Designing a minibinder against a HutD family protein

The starting design is a helical minibinder of 75 residues that rests its fifth helix and short tail against a HutD family protein from Brevibacterium.

Target sequence: MRVITSFDDLEPVPWANGAGETTELVSLTESQNLTPSRLRWRLSIARLDRPAAFSPLPGLARTFLPIGAEVVLEIDGQVHRVAHAEPQRFRGDQIVSLLELGAPCFALNLMVESDDGAESEHVGLEMSTRNTGSDLFAVTLESGAGYPRFQVLELEESDVLPDHLDVAILR

Starting binder sequence: NMYERTQDFLVKLVNNPEEAMEIIESYKSAGMLGIIIDDIEEMGISVDEFLRKIYEHAETGDKDLIYELLMLIAP

Co-folded model of the target and the binder:
Amino acid sequence: MRVITSFDDLEPVPWANGAGETTELVSLTESQNLTPSRLRWRLSIARLDRPAAFSPLPGLARTFLPIGAEVVLEIDGQVHRVAHAEPQRFRGDQIVSLLELGAPCFALNLMVESDDGAESEHVGLEMSTRNTGSDLFAVTLESGAGYPRFQVLELEESDVLPDHLDVAILR
Amino acid sequence: NMYERTQDFLVKLVNNPEEAMEIIESYKSAGMLGIIIDDIEEMGISVDEFLRKIYEHAETGDKDLIYELLMLIAP
């Protein structure tokens, strides 16, 4: 598996609202080079320190994956309890807030340009224990099996995920 | 002078949003994009209102730069 990006080698950027920081793993521009046949996507790690509003991002579909704690989101006035490693999906033009978090934690975020693309052109983020042979990337969710946390790994058809490695899959 | 560039940006945002986007691109090229958010807050201007104005002109500006600014405010 080829290493694309390593979270521990990157500088986080604090949010202006002071409620956390973001480390960008893959930019919209970089995603075009990595997967030119797919709609652009962005992958990032948020460190969540306290409740805060989310930025509006019209034209992007979002998947939010909390790591290390359960969180409570409000999405367009409705409350969603999101467990550790449970993907929560919403549109970037929705009004979203982090209302509660069980403890300071992280979130893996996928954003995809989604206005008019066919579903097969969209990259998706899923929890999985295996490479299906057509998966694009694996993202480590914690250190394990000789891999650091939050590392983006390119998957080849024949690659086998180690038994003790917790990953999310981009497909 | 970064303070002067930020003031010029804010004046242009009100009067000519397309020129405001050129100033933002200049901040990005210099690696100072995060600094403009700090400067705006120090001037007492609502960052949310500022970014909404920029977003209203997205069709006349660079969407990627607008997303980059919005992503600096919050998750």

Residues below belong to the binder unless marked as the target's. Y67, L70 and M71 gather around target L57, while D64 forms a salt bridge with target R40. The last four residues make backbone hydrogen bonds to the target. Every structure and binding outcome here is computed, and none has been tested by experiment. Each step mutates the baseline, the best design so far.

Q: What does E41L+Y67H+L72F+A74Q do? E41 has no steady contact, Y67 touches target L28, L57 and L60, L72 hydrogen-bonds to target A16, and A74 meets target F54 and S55.

A: Predicted binding is reduced, so the baseline stays. The variant cannot be placed reliably, perhaps because histidine covers the leucines less well or glutamine crowds the tail.

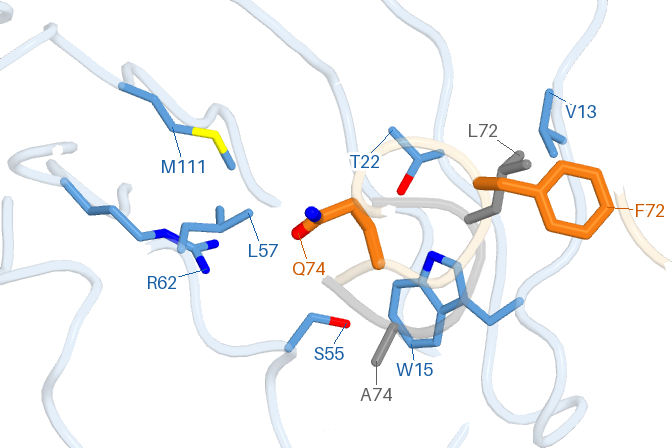
A74Q+L72F, with old side chains gray, new ones orange, and target residues including W15 and S55 blue. The close-ups each come from a single predicted structure, whose polar contacts are dashed; the discussion ignores those that don't recur across predictions.

Q: How about L72K+A74G? L72 bonds to target A16 through its backbone, and A74 leans on target F54.

A: Computed binding goes up, and this becomes the baseline. Both positions keep their backbone hydrogen bonds, though G74 leaves target F54. Glycine's flexibility may help the tail settle, but neither mutation is tested alone.

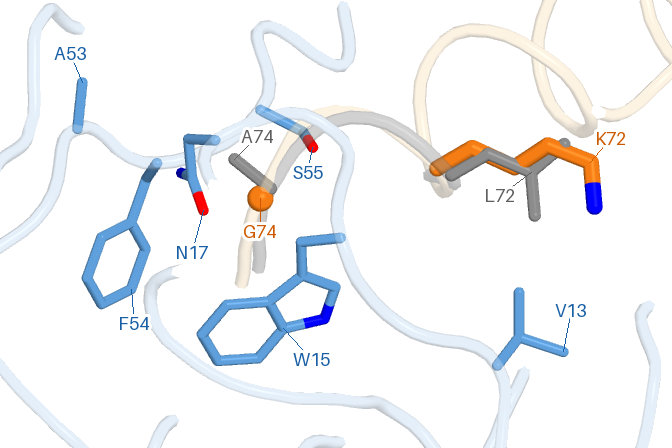
A74G+L72K beside target W15, F54 and S55.

Q: What follows from Y55I+Y67S+G74W+P75Y? Both tyrosines hydrogen-bond to target P58, G74 bonds to target S55, and P75 lies against target W15 and F54.

A: The variant is predicted to bind far worse and is dropped. Its placement is uncertain; losing two aromatic rings and enlarging the tail could both contribute.

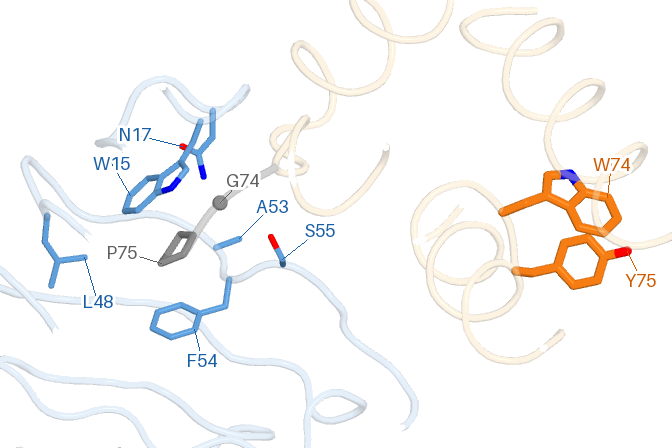
P75Y+G74W laid onto the earlier design's pose, near target W15, F54 and S55.

Q: Where does A30S+E59D+M71Y take the design? Only M71 has steady partners, target R42 and L57.

A: Predicted binding is essentially unchanged, and the baseline stands. Y71 touches the same pair, suggesting that a ring can substitute for methionine.

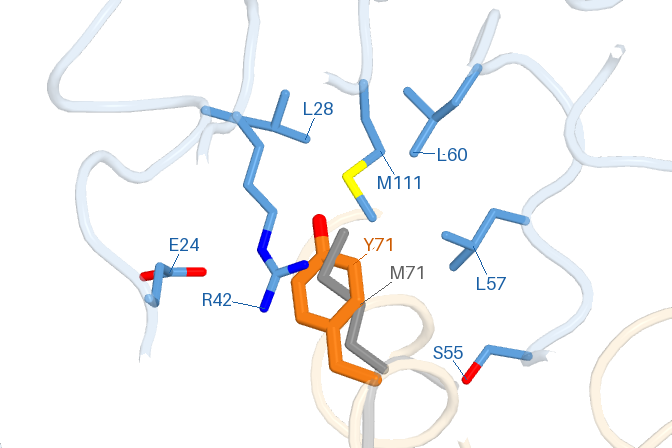
M71Y near target R42 and L57.

Q: And K28R+M71Y? K28 has no lasting contact, and M71 again starts against target R42 and L57.

A: Computed binding holds about level, so neither is kept. Tyrosine again seems an adequate replacement, meeting the same partners, although Y67 loses its packing against target P58.

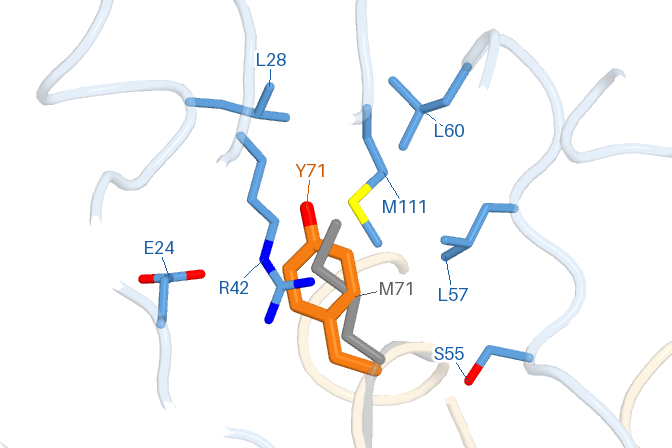
M71Y with target R42, L57 and M111.

Q: What happens with M71Q+G74Y? M71 touches target R42 and L57, and G74's backbone bonds to target S55.

A: Predicted binding is greatly reduced, leaving the baseline in place. No dependable arrangement emerges. Glutamine may be too polar beside leucine, or tyrosine too large for the tail.

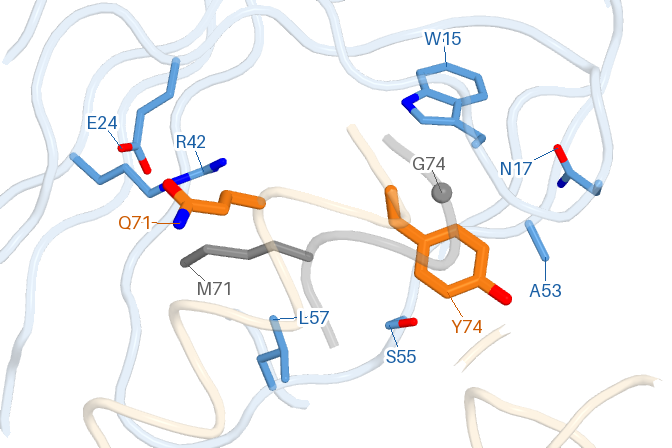
G74Y+M71Q near target W15, R42 and L57.

Q: What of Y67T+M71E? Both original residues touch target L57, and Y67 also reaches target L28, P58 and L60.

A: Computed binding goes down sharply, and the pair is discarded. The contacts are uncertain, but a short threonine and a charged glutamate probably cover this hydrophobic patch poorly.

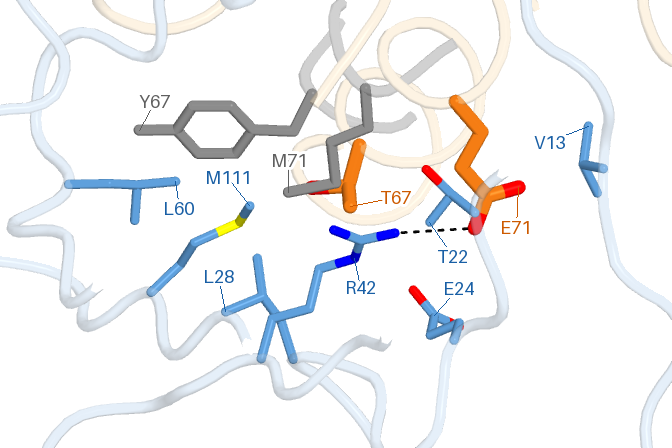
M71E+Y67T near target L28, R42 and L60.

Q: Where does K28R+E41K+L70V+M71Y lead? K28 and E41 lack steady partners, L70 meets target S55, P56 and L57, and M71 meets target R42 and L57.

A: Predicted binding is improved, and all four carry forward. K41 hydrogen-bonds to the backbone of target A16, V70 nestles against target S55 and L57, and Y55 shifts its hydrogen bond from target P58 to P56. Since K28R+M71Y was neutral, E41K, L70V or both probably contribute.

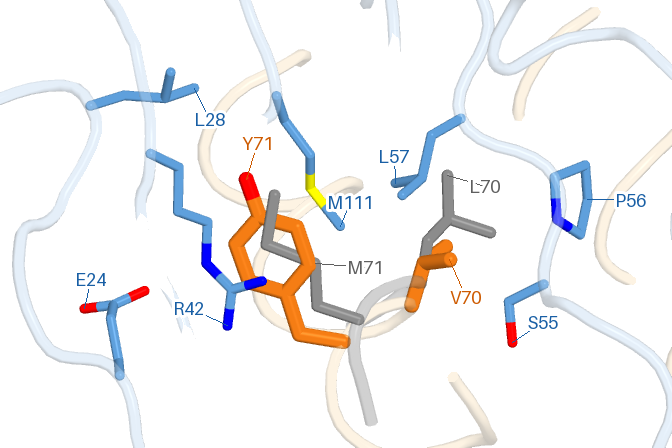
M71Y+L70V beside target R42, S55 and L57.

Q: How does K41T+D64L+V70T+P75A fare? K41 bonds to target A16, D64 pairs with target R40, V70 touches target S55 and L57, and P75 rests on target W15, A53 and F54.

A: It is predicted to bind much worse and is set aside. With no trustworthy placement, the cause is open, though removing the salt bridge's acid and the proline ring could each be costly.

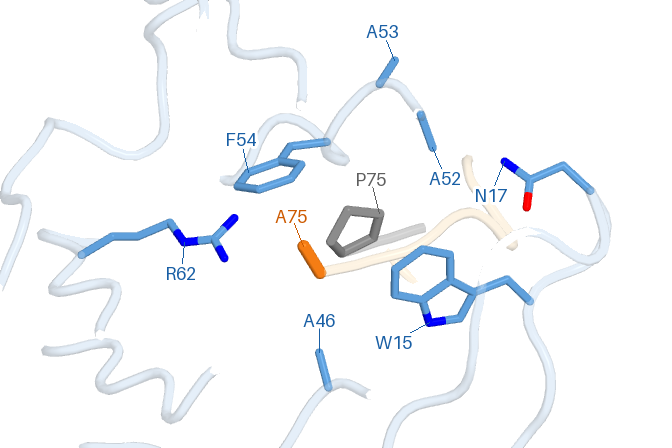
P75A near target W15, F54 and R62.

Q: What comes of I37K+Y55I+Y71K+G74F? I37 touches target A16, Y55 target P56 and P58, and Y71 target R42 and L57, while G74 bonds to target S55.

A: Computed binding falls steeply, and the baseline remains. The binder finds no convincing position. Lysine may be repelled by target R42, and phenylalanine may crowd the tail.

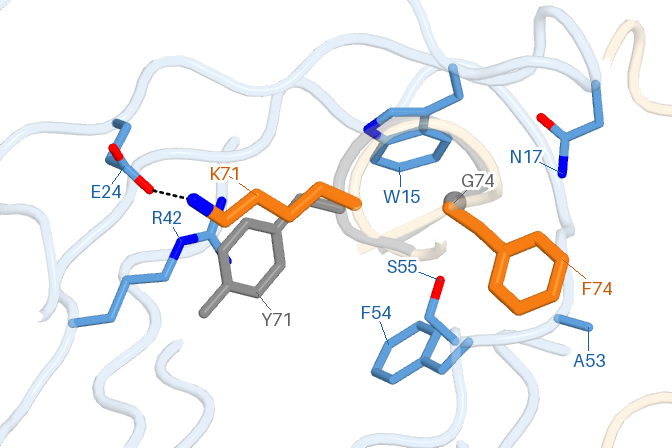
Y71K+G74F near target W15, R42 and F54.

Q: What about V14L+S26E+V70L? Only V70 has steady contacts, with target S55 and L57.

A: Predicted binding is reduced, so none is kept. L70 reaches target P56, but Y55 lets go of that proline and I73 loses its backbone bond to target A16. The longer side chain may shift how the binder sits.

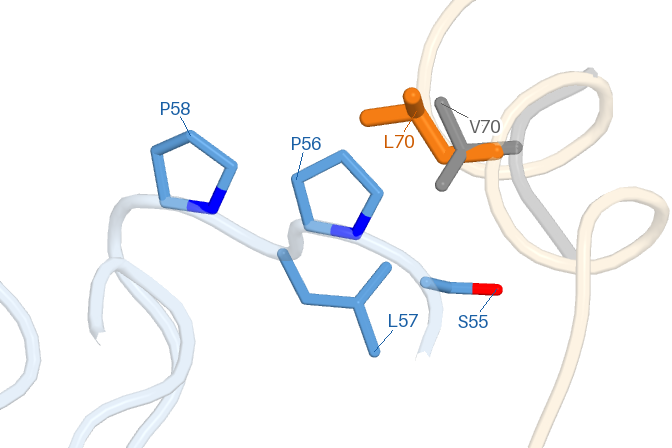
V70L beside target S55, P56 and L57.

Q: And T6V+V70L? T6 has no regular partner, while V70 lies against target S55 and L57.

A: Computed binding goes down again, and the baseline holds. L70 reaches target P56, and I73 loses backbone bonds to target A16 and N17. The shared mutation suggests that valine suits this particular baseline better.

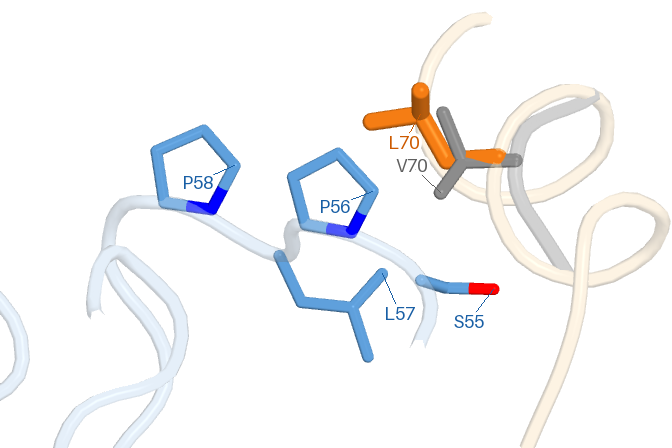
V70L along target S55 to P58.

Q: What does L51F+P75V bring? L51 touches target P56, and P75 meets target W15, A53 and F54 while hydrogen-bonding to target S55 and R62.

A: This variant is predicted to bind worse and is dropped. F51 makes no steady contact, and V75 loses target A53 and R62. Proline's rigid ring may position the chain end better, but either mutation could be responsible.

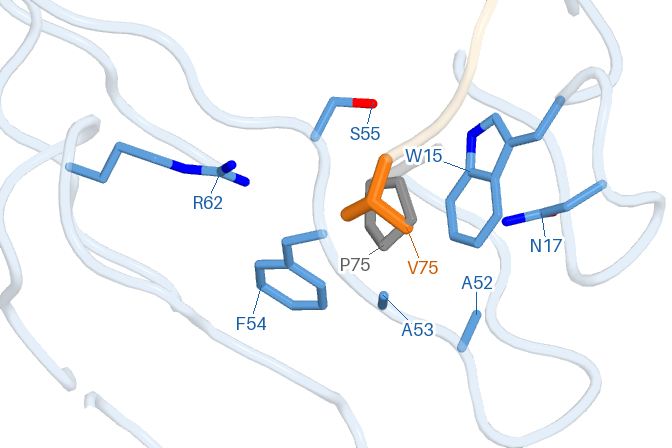
P75V near target W15, A53, F54 and R62.

Q: How does V70F+G74R turn out? V70 sits against target S55 and L57, and G74's backbone bonds to target S55.

A: Computed binding goes down a long way, and neither mutation is kept. The variant cannot be positioned with any certainty, possibly because one or both larger side chains lack room beside target S55.

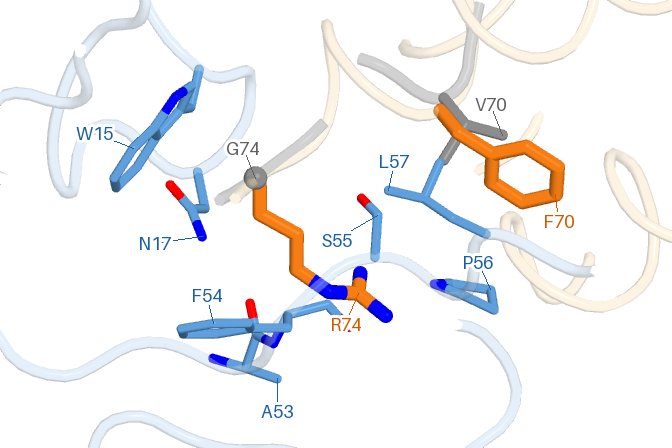
G74R+V70F near target W15, S55 and L57.

Q: What happens with M21Y+A30S+H57F? None of the original residues touches the target steadily.

A: Predicted binding is greatly improved, giving a new baseline. The new side chains also lack steady contacts, yet Y3 now engages target A16 and N17, while I37 and K41 release target A16. The helices may have repacked, though the mutated residues' own contacts do not explain the gain.

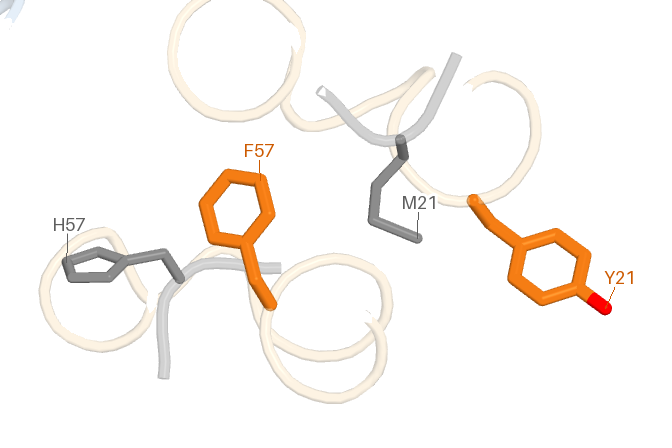
M21Y+H57F, with the old binder laid onto the new pose and no target residue near enough to draw.

Q: What does V14L+V70L do here? V14 only grazes target P58, while V70 touches target S55 and L57 and bonds to that serine through its backbone.

A: The variant is predicted to bind better, and both mutations are kept. L14 rests against target P58, which N15 releases, and L70 keeps its contact with target L57 and its bond to target S55. The same pair fared worse earlier alongside S26E, when L14 had no steady partner. The first helix may now lie close enough for the longer leucine to help.

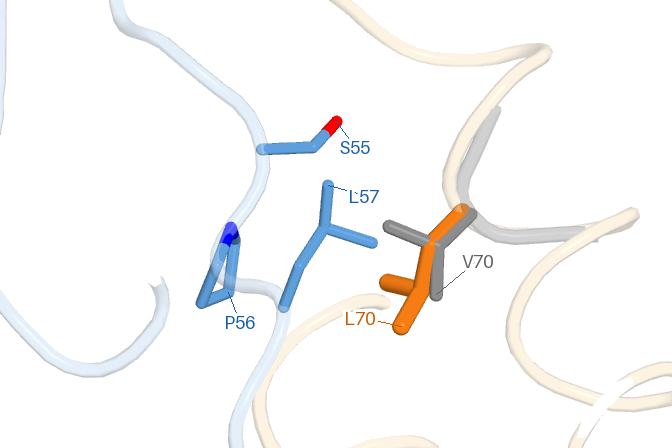
V70L beside target S55, P56 and L57.

This last baseline is the best design overall and is predicted to bind far better than the start, with a confidently modelled interface. It carries V14L+M21Y+K28R+A30S+E41K+H57F+M71Y+L72K+A74G.

Final binder sequence: NMYERTQDFLVKLLNNPEEAYEIIESYRSSGMLGIIIDDIKEMGISVDEFLRKIYEFAETGDKDLIYELLYKIGP

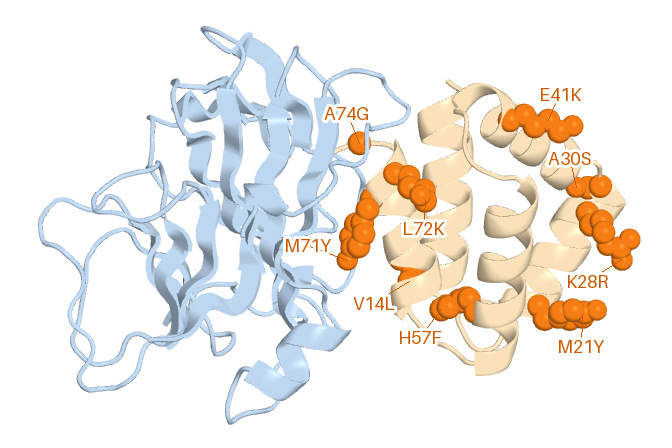
The final complex, with the target pale blue, the binder pale orange, and side chains that differ from the start as orange spheres.

The predictions favor a binder that covers the patch around target L57 with tyrosine at 67, leucine or valine at 70 depending on the surrounding design, and tyrosine or methionine at 71. They favor keeping D64 opposite target R40 and a compact tail, with glycine at 74 and proline at 75 against target W15 and F54. The backbone from 72 to 75 bonds to target A16, N17, S55 and R62. The first helix widens the interface, with Y3 at target A16 and N17 and the nonpolar V11 and L14 at target P58.

They disfavor smaller polar residues at 67, glutamine or a charge at 71, bulk at 74, and replacing P75. Each of those mutations came with others, so these cautions rest on recurring patterns rather than isolated effects.